The target is diphthine synthase (DPH5) from Nitrososphaerota.

Target sequence: MHFTESDAINVLTKCLDKPSDNSSKIKNISVQMIEKYVPMVRKALEDIRPLYNDSKEFQEVFENAELYINDAENFLKQGKDETAVLSIGYADGLVDALRIAKGIDPKM

Starting minibinder sequence: MSAAELEAAFQAQRLAALLIAGKLKLTKKEKEYVKKNSRFFREYFEELGMEKAFEELMKAVEENS

Structure prediction before any mutation:
Amino acid sequence: MHFTESDAINVLTKCLDKPSDNSSKIKNISVQMIEKYVPMVRKALEDIRPLYNDSKEFQEVFENAELYINDAENFLKQGKDETAVLSIGYADGLVDALRIAKGIDPKM
Amino acid sequence: MSAAELEAAFQAQRLAALLIAGKLKLTKKEKEYVKKNSRFFREYFEELGMEKAFEELMKAVEENS
């Protein structure tokens, strides 16, 4: 069974409509997660990019991964901590899918 | 949402991306994590209207590779 990009967008859209939790404890953890994962996911994306350099069929996946990484940082600045974490989680999955397609083990 | 739930939500979104890409490949550690937290993943996907995502996830978790 294959889910579409529209399904993933619907999940993130629903998260954008939810108010963020203002708890100091959750905010600190969200910041730690974003500060950890954004650099890791960006590096992984750039490390895999040369293996796809001439592939137009995957260009949108790279653009979407970049979009979700940047959105995670923006959501954190907006105080939308949970949505930020979901956005970077989705980007991490896109990068892992690109790695798996080239026979590279997932990070987890 | 608790800290543990936040980490699980991160993983749920990561797994959703893998499902969408048709590249769902789980390590043994990931399979164990999903089994331990299966109630959270079920509720997460069901609340978002993605019940089929949970079904595919559990199929992969129980799959012998």

All structures and binding changes described here are computed predictions, and none has been confirmed by measurement.

## Trial 1

In the binder's first helix, Glu7 grazes target Met33, while Arg14 lies against target Asp92 and Gly93 and forms salt bridges with Asp92 and Asp96. What is the expected effect of E7I/R14Y on binding?

It is expected to diminish binding greatly, so the starting sequence remains the working design. The variant has no reliable placement on the target. Tyrosine cannot replace arginine's charge beside the aspartates, a likely cost, though the substitutions are not tested separately.

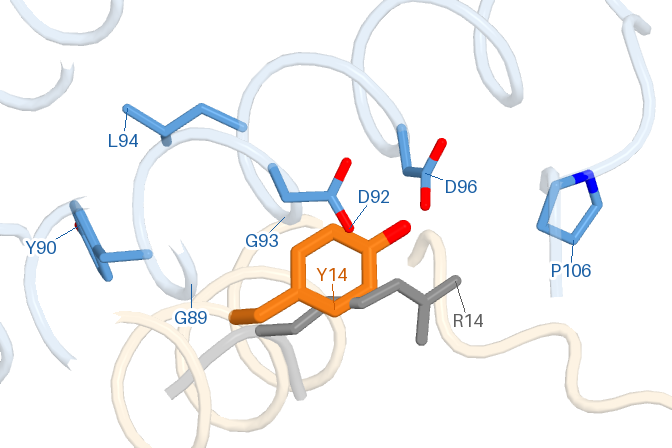
R14Y overlaid on the earlier pose near target Asp92, Gly93 and Asp96, with the old side chain gray, the new one orange and target residues blue. Only one of the repeated predictions is pictured each time, with dashes for its possible hydrogen bonds; the discussion ignores those that don't recur across predictions.

## Trial 2

Binder Leu6, also in the first helix, rests on target Ile29, Ser30, Met33, Glu82 and Val85, and Arg14 pairs with the aspartates. With L6E/R14W, is binding tightened or loosened?

Greatly loosened, the prediction suggests, and the pair is dropped. Again no dependable pose emerges. Glutamate would bring charge into a largely nonpolar patch, and tryptophan would forfeit the salt bridges; either could be responsible.

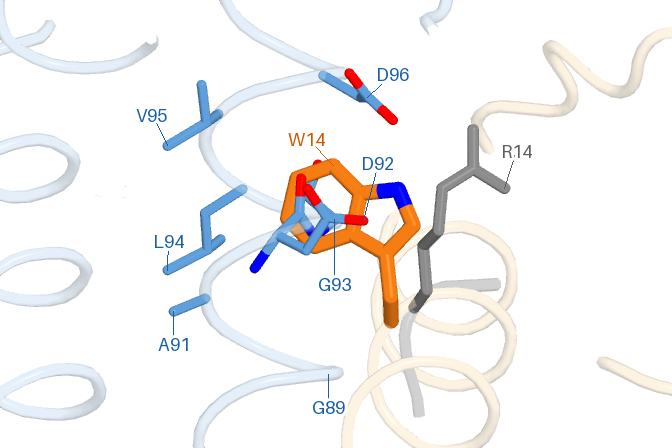
R14W overlaid on the earlier pose near target Asp92, Gly93 and Asp96.

## Trial 3

In the binder's first helix, Ala16 has no lasting target contact, and Leu18 touches target Asp96 and Ala97. Does A16I/L18K strengthen or weaken the complex?

It is predicted to strengthen it greatly, and both substitutions enter the working design. Lys18 lies on target Gly93 and forms a salt bridge with Asp96, while Ile16 only brushes target Val11 and Tyr90. A positive charge plausibly suits this acidic spot better than leucine, although the gain belongs to the pair.

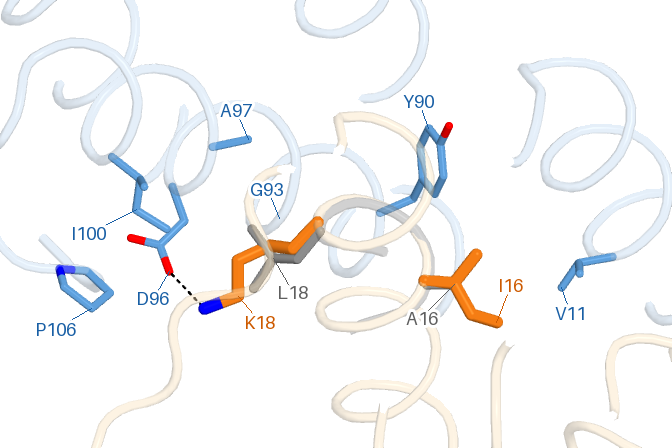
A16I/L18K with target Val11, Tyr90, Gly93 and Asp96.

## Trial 4

Glu47, in the binder's second helix, forms a salt bridge with the target's Lys18, and binder loop residue Met50 skims target Val11. Briefly: E47F/M50G and binding?

Little predicted effect, so the working design stands. Phe47 spreads over target Asn10, Val11, Lys14 and Cys15, while Gly50 makes no steady contact. The new packing may simply offset the lost salt bridge.

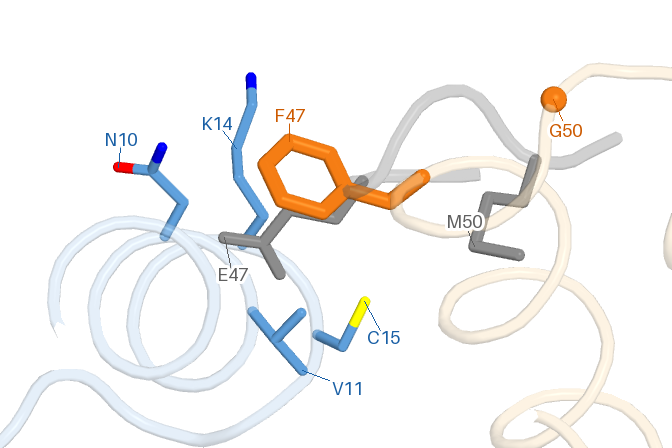
E47F/M50G near target Asn10, Val11, Lys14 and Cys15, with the old binder overlaid on the new pose.

## Trial 5

Ala17, in the binder's first helix, nestles against target Tyr90, Gly93 and Leu94. Glu30, in its second helix, sits near the like charge of target Asp96. What should A17N/E30D do to binding?

It is expected to diminish binding sharply and is not kept. The variant cannot be placed with confidence. Asparagine may be too large for alanine's snug site, while aspartate retains the negative charge at position 30.

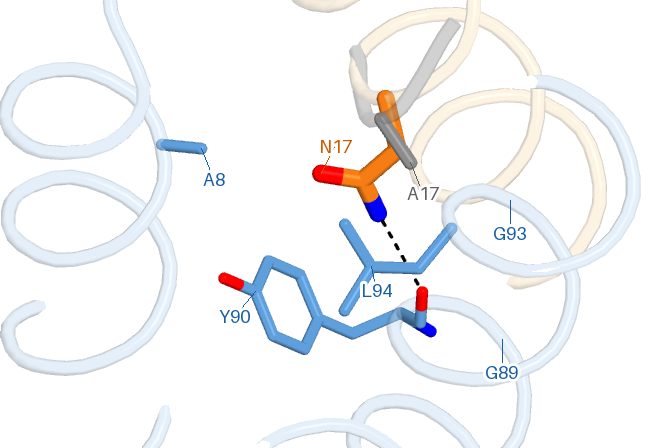
A17N near target Tyr90, Gly93 and Leu94.

## Trial 6

Binder Phe10, in the first helix, contacts target Met33, Tyr37, Val85, Ile88 and Gly89. Ala53, in the binder's third helix, touches target Phe3. Does F10I/A53L tighten or loosen binding?

It loosens it considerably in the model, and is discarded. Ile10 keeps only Met33 and Val85, and Leu53 has no stable contact. The shorter, branched isoleucine probably cannot fill the space the ring occupies, though losing the Phe3 contact may also matter.

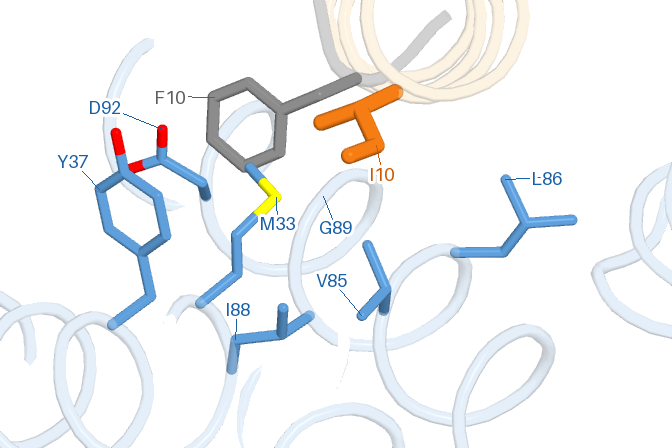
F10I with target Met33, Tyr37, Val85, Ile88 and Gly89.

## Trial 7

Near the binder's N-terminus, Ser2 grazes target Ile26, and Ile20 in its first helix rests on target Phe3, Ala8 and Tyr90. Does S2N/I20Y strengthen or weaken the complex?

Neither, as predicted, and the working design is unchanged. Asn2 remains peripheral, and Tyr20 only brushes Phe3 and Tyr90. Contacts gained elsewhere, such as binder Leu6 with target Ser30 and Met33, may compensate.

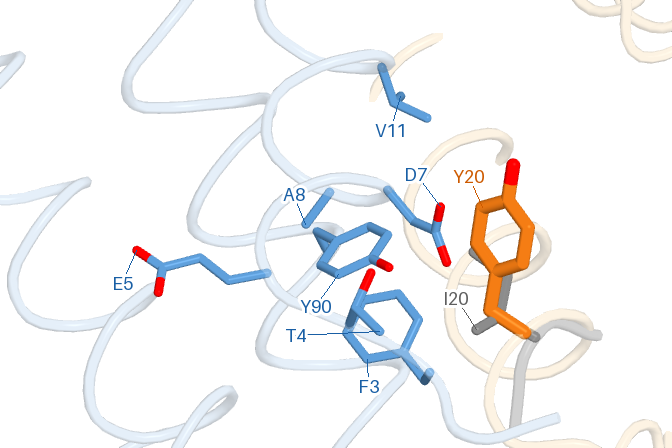
I20Y near target Phe3, Ala8 and Tyr90.

## Trial 8

Binder Arg14 touches target Gly89 and bridges Asp92 and Asp96. Lys23, in the loop after the binder's first helix, lies along target Ala97, Ile100 and Ala101. In brief, how does R14V/K23L affect binding?

It impairs predicted binding and is set aside. Val14 touches Gly89 and Gly93 without salt bridges, and Leu23 loses Ile100. Together with the aromatic replacements at position 14, this suggests that arginine's charge matters, though each came with another substitution.

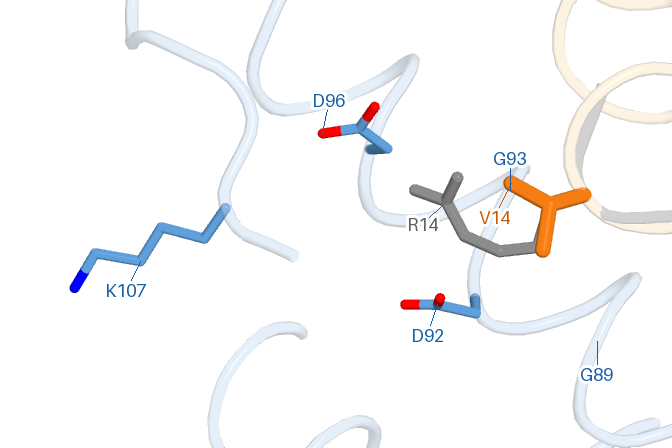
R14V with target Gly89, Asp92, Gly93 and Asp96.

## Trial 9

In the binder's first helix, Gln13 contacts target Leu86, Gly89 and Tyr90, and Ala21 just reaches target Ala97. What effect is expected from Q13E/A21V?

It is expected to enhance binding, and both substitutions join the working design. Val21 packs against target Phe58, Val61 and Ala97, plausibly filling nonpolar space that alanine leaves empty. Glu13 retains Leu86 and Tyr90 but gains no salt bridge, so its contacts reveal no benefit of their own.

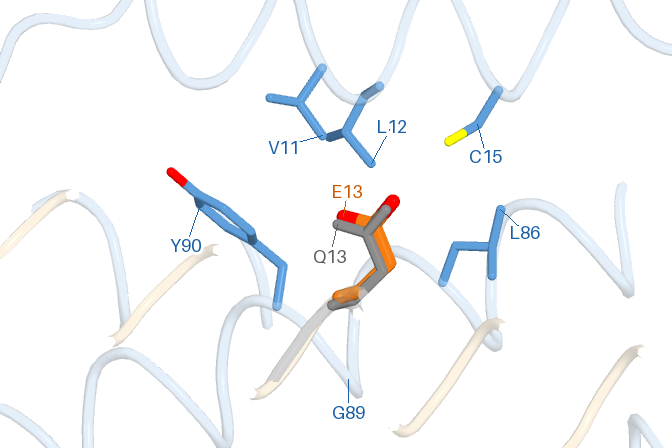
Q13E with target Leu86, Gly89 and Tyr90.

## Trial 10

Binder Glu13 rests on target Leu86 and Tyr90, while binder Lys18 touches target Gly93 and pairs with Asp96. With E13G/K18L, is binding tightened or loosened?

Much loosened, by the look of the prediction, so neither is kept. Gly13 hardly touches the target, and Leu18 meets Gly93 and Ala97 without a salt bridge. The pose shifts, and binder Val21 leaves target Phe58 and Val61. Glycine may also destabilize the helix.

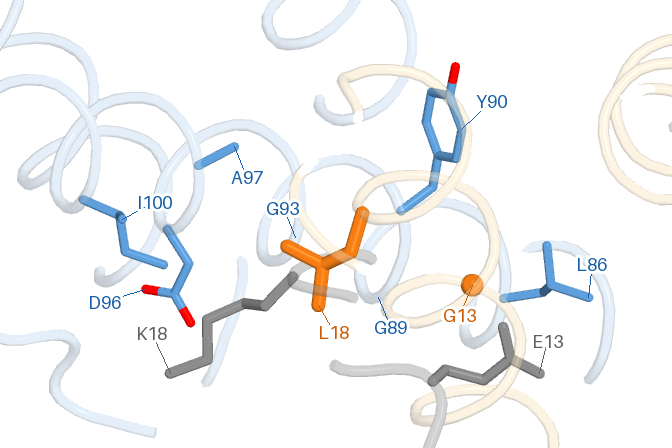
E13G/K18L near target Leu86, Tyr90, Gly93, Asp96 and Ala97.

## Trial 11

The same binder residues change: Glu13, on target Leu86 and Tyr90, and Lys18, paired with target Asp96. Does E13I/K18L strengthen or weaken the complex?

It weakens the modelled complex and is dropped. Ile13 adds target Leu12 and Gly89, and Leu18 touches Gly93, Asp96 and Ala97, but this packing apparently cannot replace the charged residues. The loss is milder than with E13G/K18L, so isoleucine seems better tolerated than glycine at position 13.

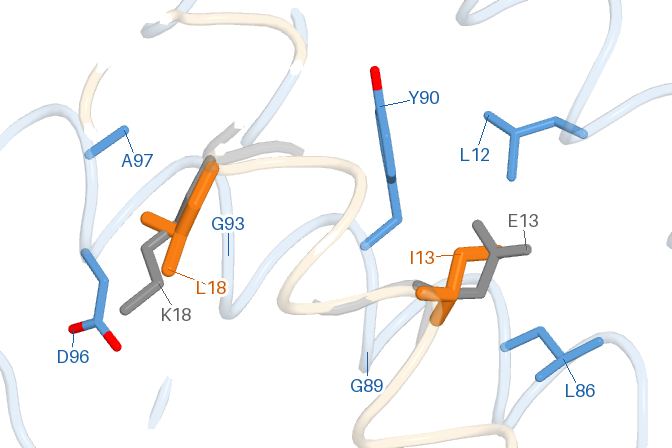
E13I/K18L with target Leu12, Leu86, Tyr90 and Asp96.

## Trial 12

Binder Glu13 again starts against target Leu86 and Tyr90, and binder Lys18 against Gly93 and Asp96. Briefly: E13G/K18E and binding?

A severe predicted impairment, and the working design stays. The pose moves, Gly13 makes only glancing contact, and Glu18 has no steady partner. Repulsion from Asp96 is plausible, but the leucine version with Gly13 also fares very poorly, so charge reversal need not be the whole cause.

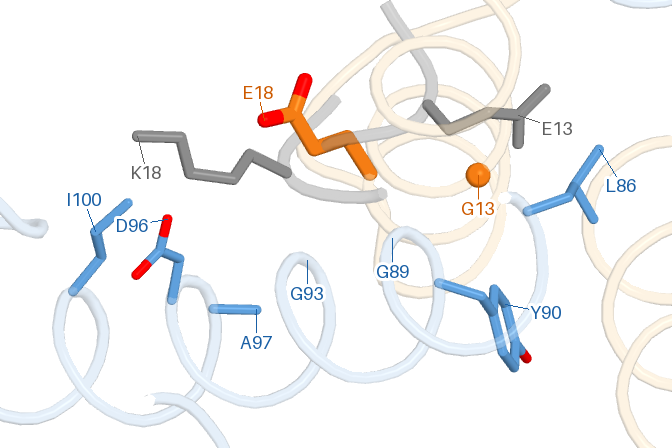
E13G/K18E near target Leu86, Tyr90, Gly93 and Asp96.

## Trial 13

Binder Glu13 and Ala17 both touch target Tyr90, with Glu13 also on Leu86 and Ala17 on Gly93 and Leu94. How is E13M/A17K expected to affect binding?

It is expected to diminish binding greatly and is not adopted. Met13 adds target Val11 and Gly89, and Lys17 gains a salt bridge with target Glu5 and a hydrogen bond to Tyr90. Yet binder Ile20 loses Tyr90, and Val21 loses Phe58 and Val61. Extra bulk at position 17 may unseat its neighbors.

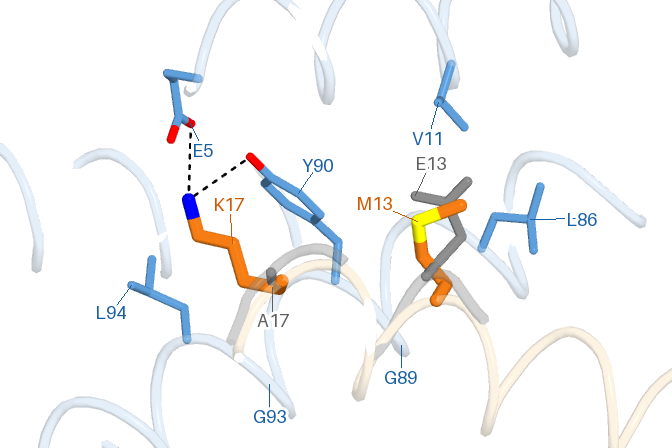
E13M/A17K with target Glu5, Val11, Tyr90, Gly93 and Leu94.

## Trial 14

Ala9, in the binder's first helix, skims target Leu86, and binder Lys18 pairs with target Asp96. Does A9N/K18Y tighten or loosen binding?

It loosens predicted binding considerably, and is left behind. Asn9 settles against Leu86, and Tyr18 covers target Gly93, Asp96, Ala97 and Ile100. Broader contact seems a poor substitute for the salt bridge, though asparagine, which is less suited to helices than alanine, may contribute.

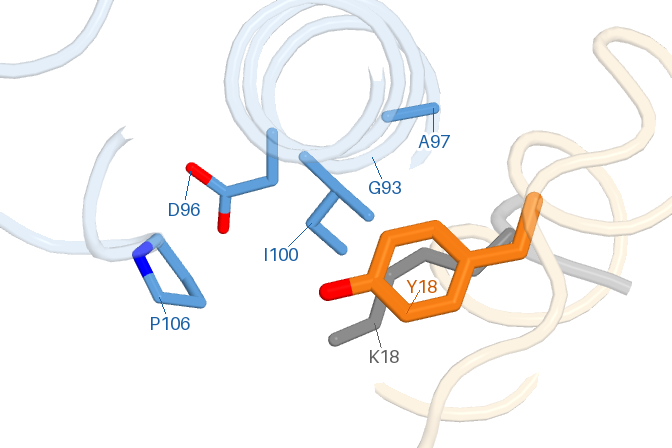
K18Y with target Gly93, Asp96, Ala97 and Ile100.

## Trial 15

Binder Glu13 lies on target Leu86 and Tyr90, and binder Lys23 now contacts target Phe58, Ala97, Ile100 and Ala101. Does E13M/K23L strengthen or weaken the complex?

It greatly weakens the computed complex, so the working design holds. Met13 adds target Val11 and Cys15, while Leu23 keeps lysine's partners. The contacts do not explain so large a loss.

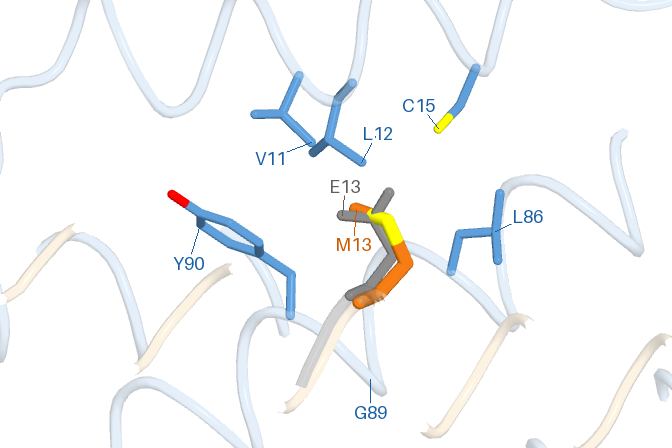
E13M with target Val11, Cys15, Leu86 and Tyr90.

## Trial 16

Binder Lys18 pairs with target Asp96, and binder Val21 sits against target Phe58, Val61 and Ala97. In short, what does K18N/V21F do to binding?

It impairs it in the prediction and is not retained. Asn18 exchanges the salt bridge for a hydrogen bond to the backbone of target Gly93, while Phe21 adds target Phe3 and Leu98. The missing charge is a likely cause, though the ring could also crowd its site.

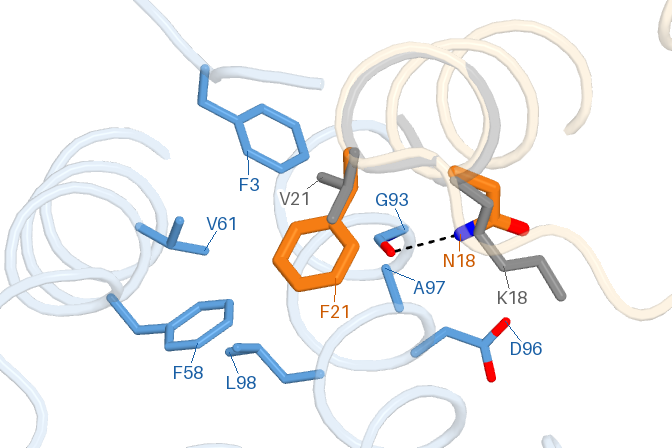
K18N/V21F with target Phe3, Phe58, Val61, Gly93, Asp96 and Leu98.

## Trial 17

Binder Glu13 contacts target Leu86 and Tyr90, while binder Ile16 grazes Val11 and Tyr90. What is the expected effect of E13F/I16A?

It is expected to diminish binding sharply and is discarded. Phe13 adds target Ala8, Val11 and Leu12, and Ala16 touches target Phe3. These contacts do not account for the decline, but added nonpolar packing at position 13 once more accompanies a loss.

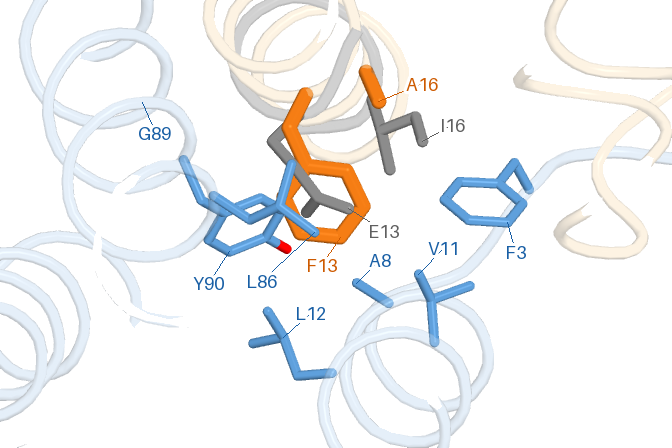
E13F/I16A with target Phe3, Ala8, Val11, Leu12, Leu86 and Tyr90.

## Trial 18

Binder Val21 touches target Phe58, Val61 and Ala97, and binder Lys23 touches Phe58, Ala97, Ile100 and Ala101. With V21M/K23R, is binding tightened or loosened?

Seemingly neither, in the model, and the working design is retained. Met21 adds target Leu94, while Arg23 loses Phe58. Each substitution preserves the character of its side chain, which may explain the tolerance.

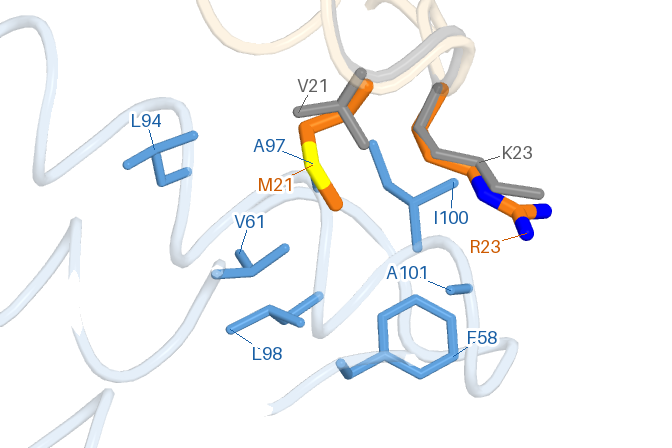
V21M/K23R with target Phe58, Val61, Leu94, Ala97, Ile100 and Ala101.

## What the target wants

The best design is the one from trial 9, carrying Q13E/A16I/L18K/A21V, and it is predicted to bind far better than the start.

Final sequence: MSAAELEAAFQAERLIAKLIVGKLKLTKKEKEYVKKNSRFFREYFEELGMEKAFEELMKAVEENS

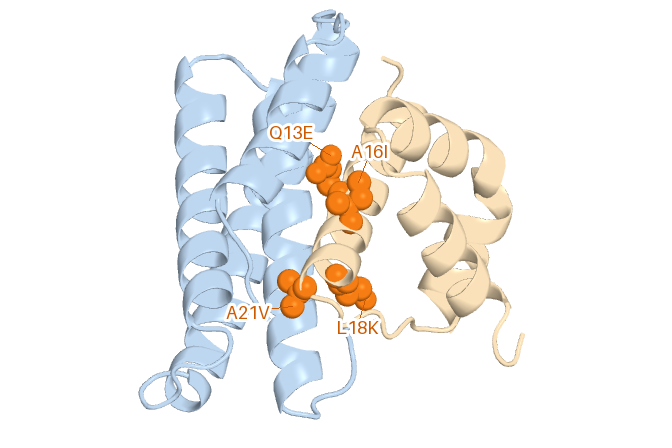
The whole final complex, with the target pale blue, the binder pale orange and side chains that differ from the start as orange spheres.

The predictions favor an interface carried mainly by the binder's first helix, although paired substitutions leave each position's share uncertain. At one end, they favor nonpolar Leu6 and aromatic Phe10 against the target's Met33 and Val85 patch. In the middle, they favor positive Arg14 and Lys18 facing target Asp92 and Asp96, with small Ala17 against Tyr90, Gly93 and Leu94. At the far end, they favor a nonpolar residue such as valine or methionine at position 21 against target Phe58 and Val61, and lysine or arginine at 23. Glutamate at 13 with isoleucine at 16 fares best, for reasons the contacts leave unclear.

The predictions argue against removing the positive charge at 14 or 18, enlarging Ala17, shrinking Phe10, charging position 6, placing leucine at 23, or putting glycine or a large nonpolar residue at 13. They also suggest that additional contacts rarely help when they come at the cost of a salt bridge to the target's aspartates.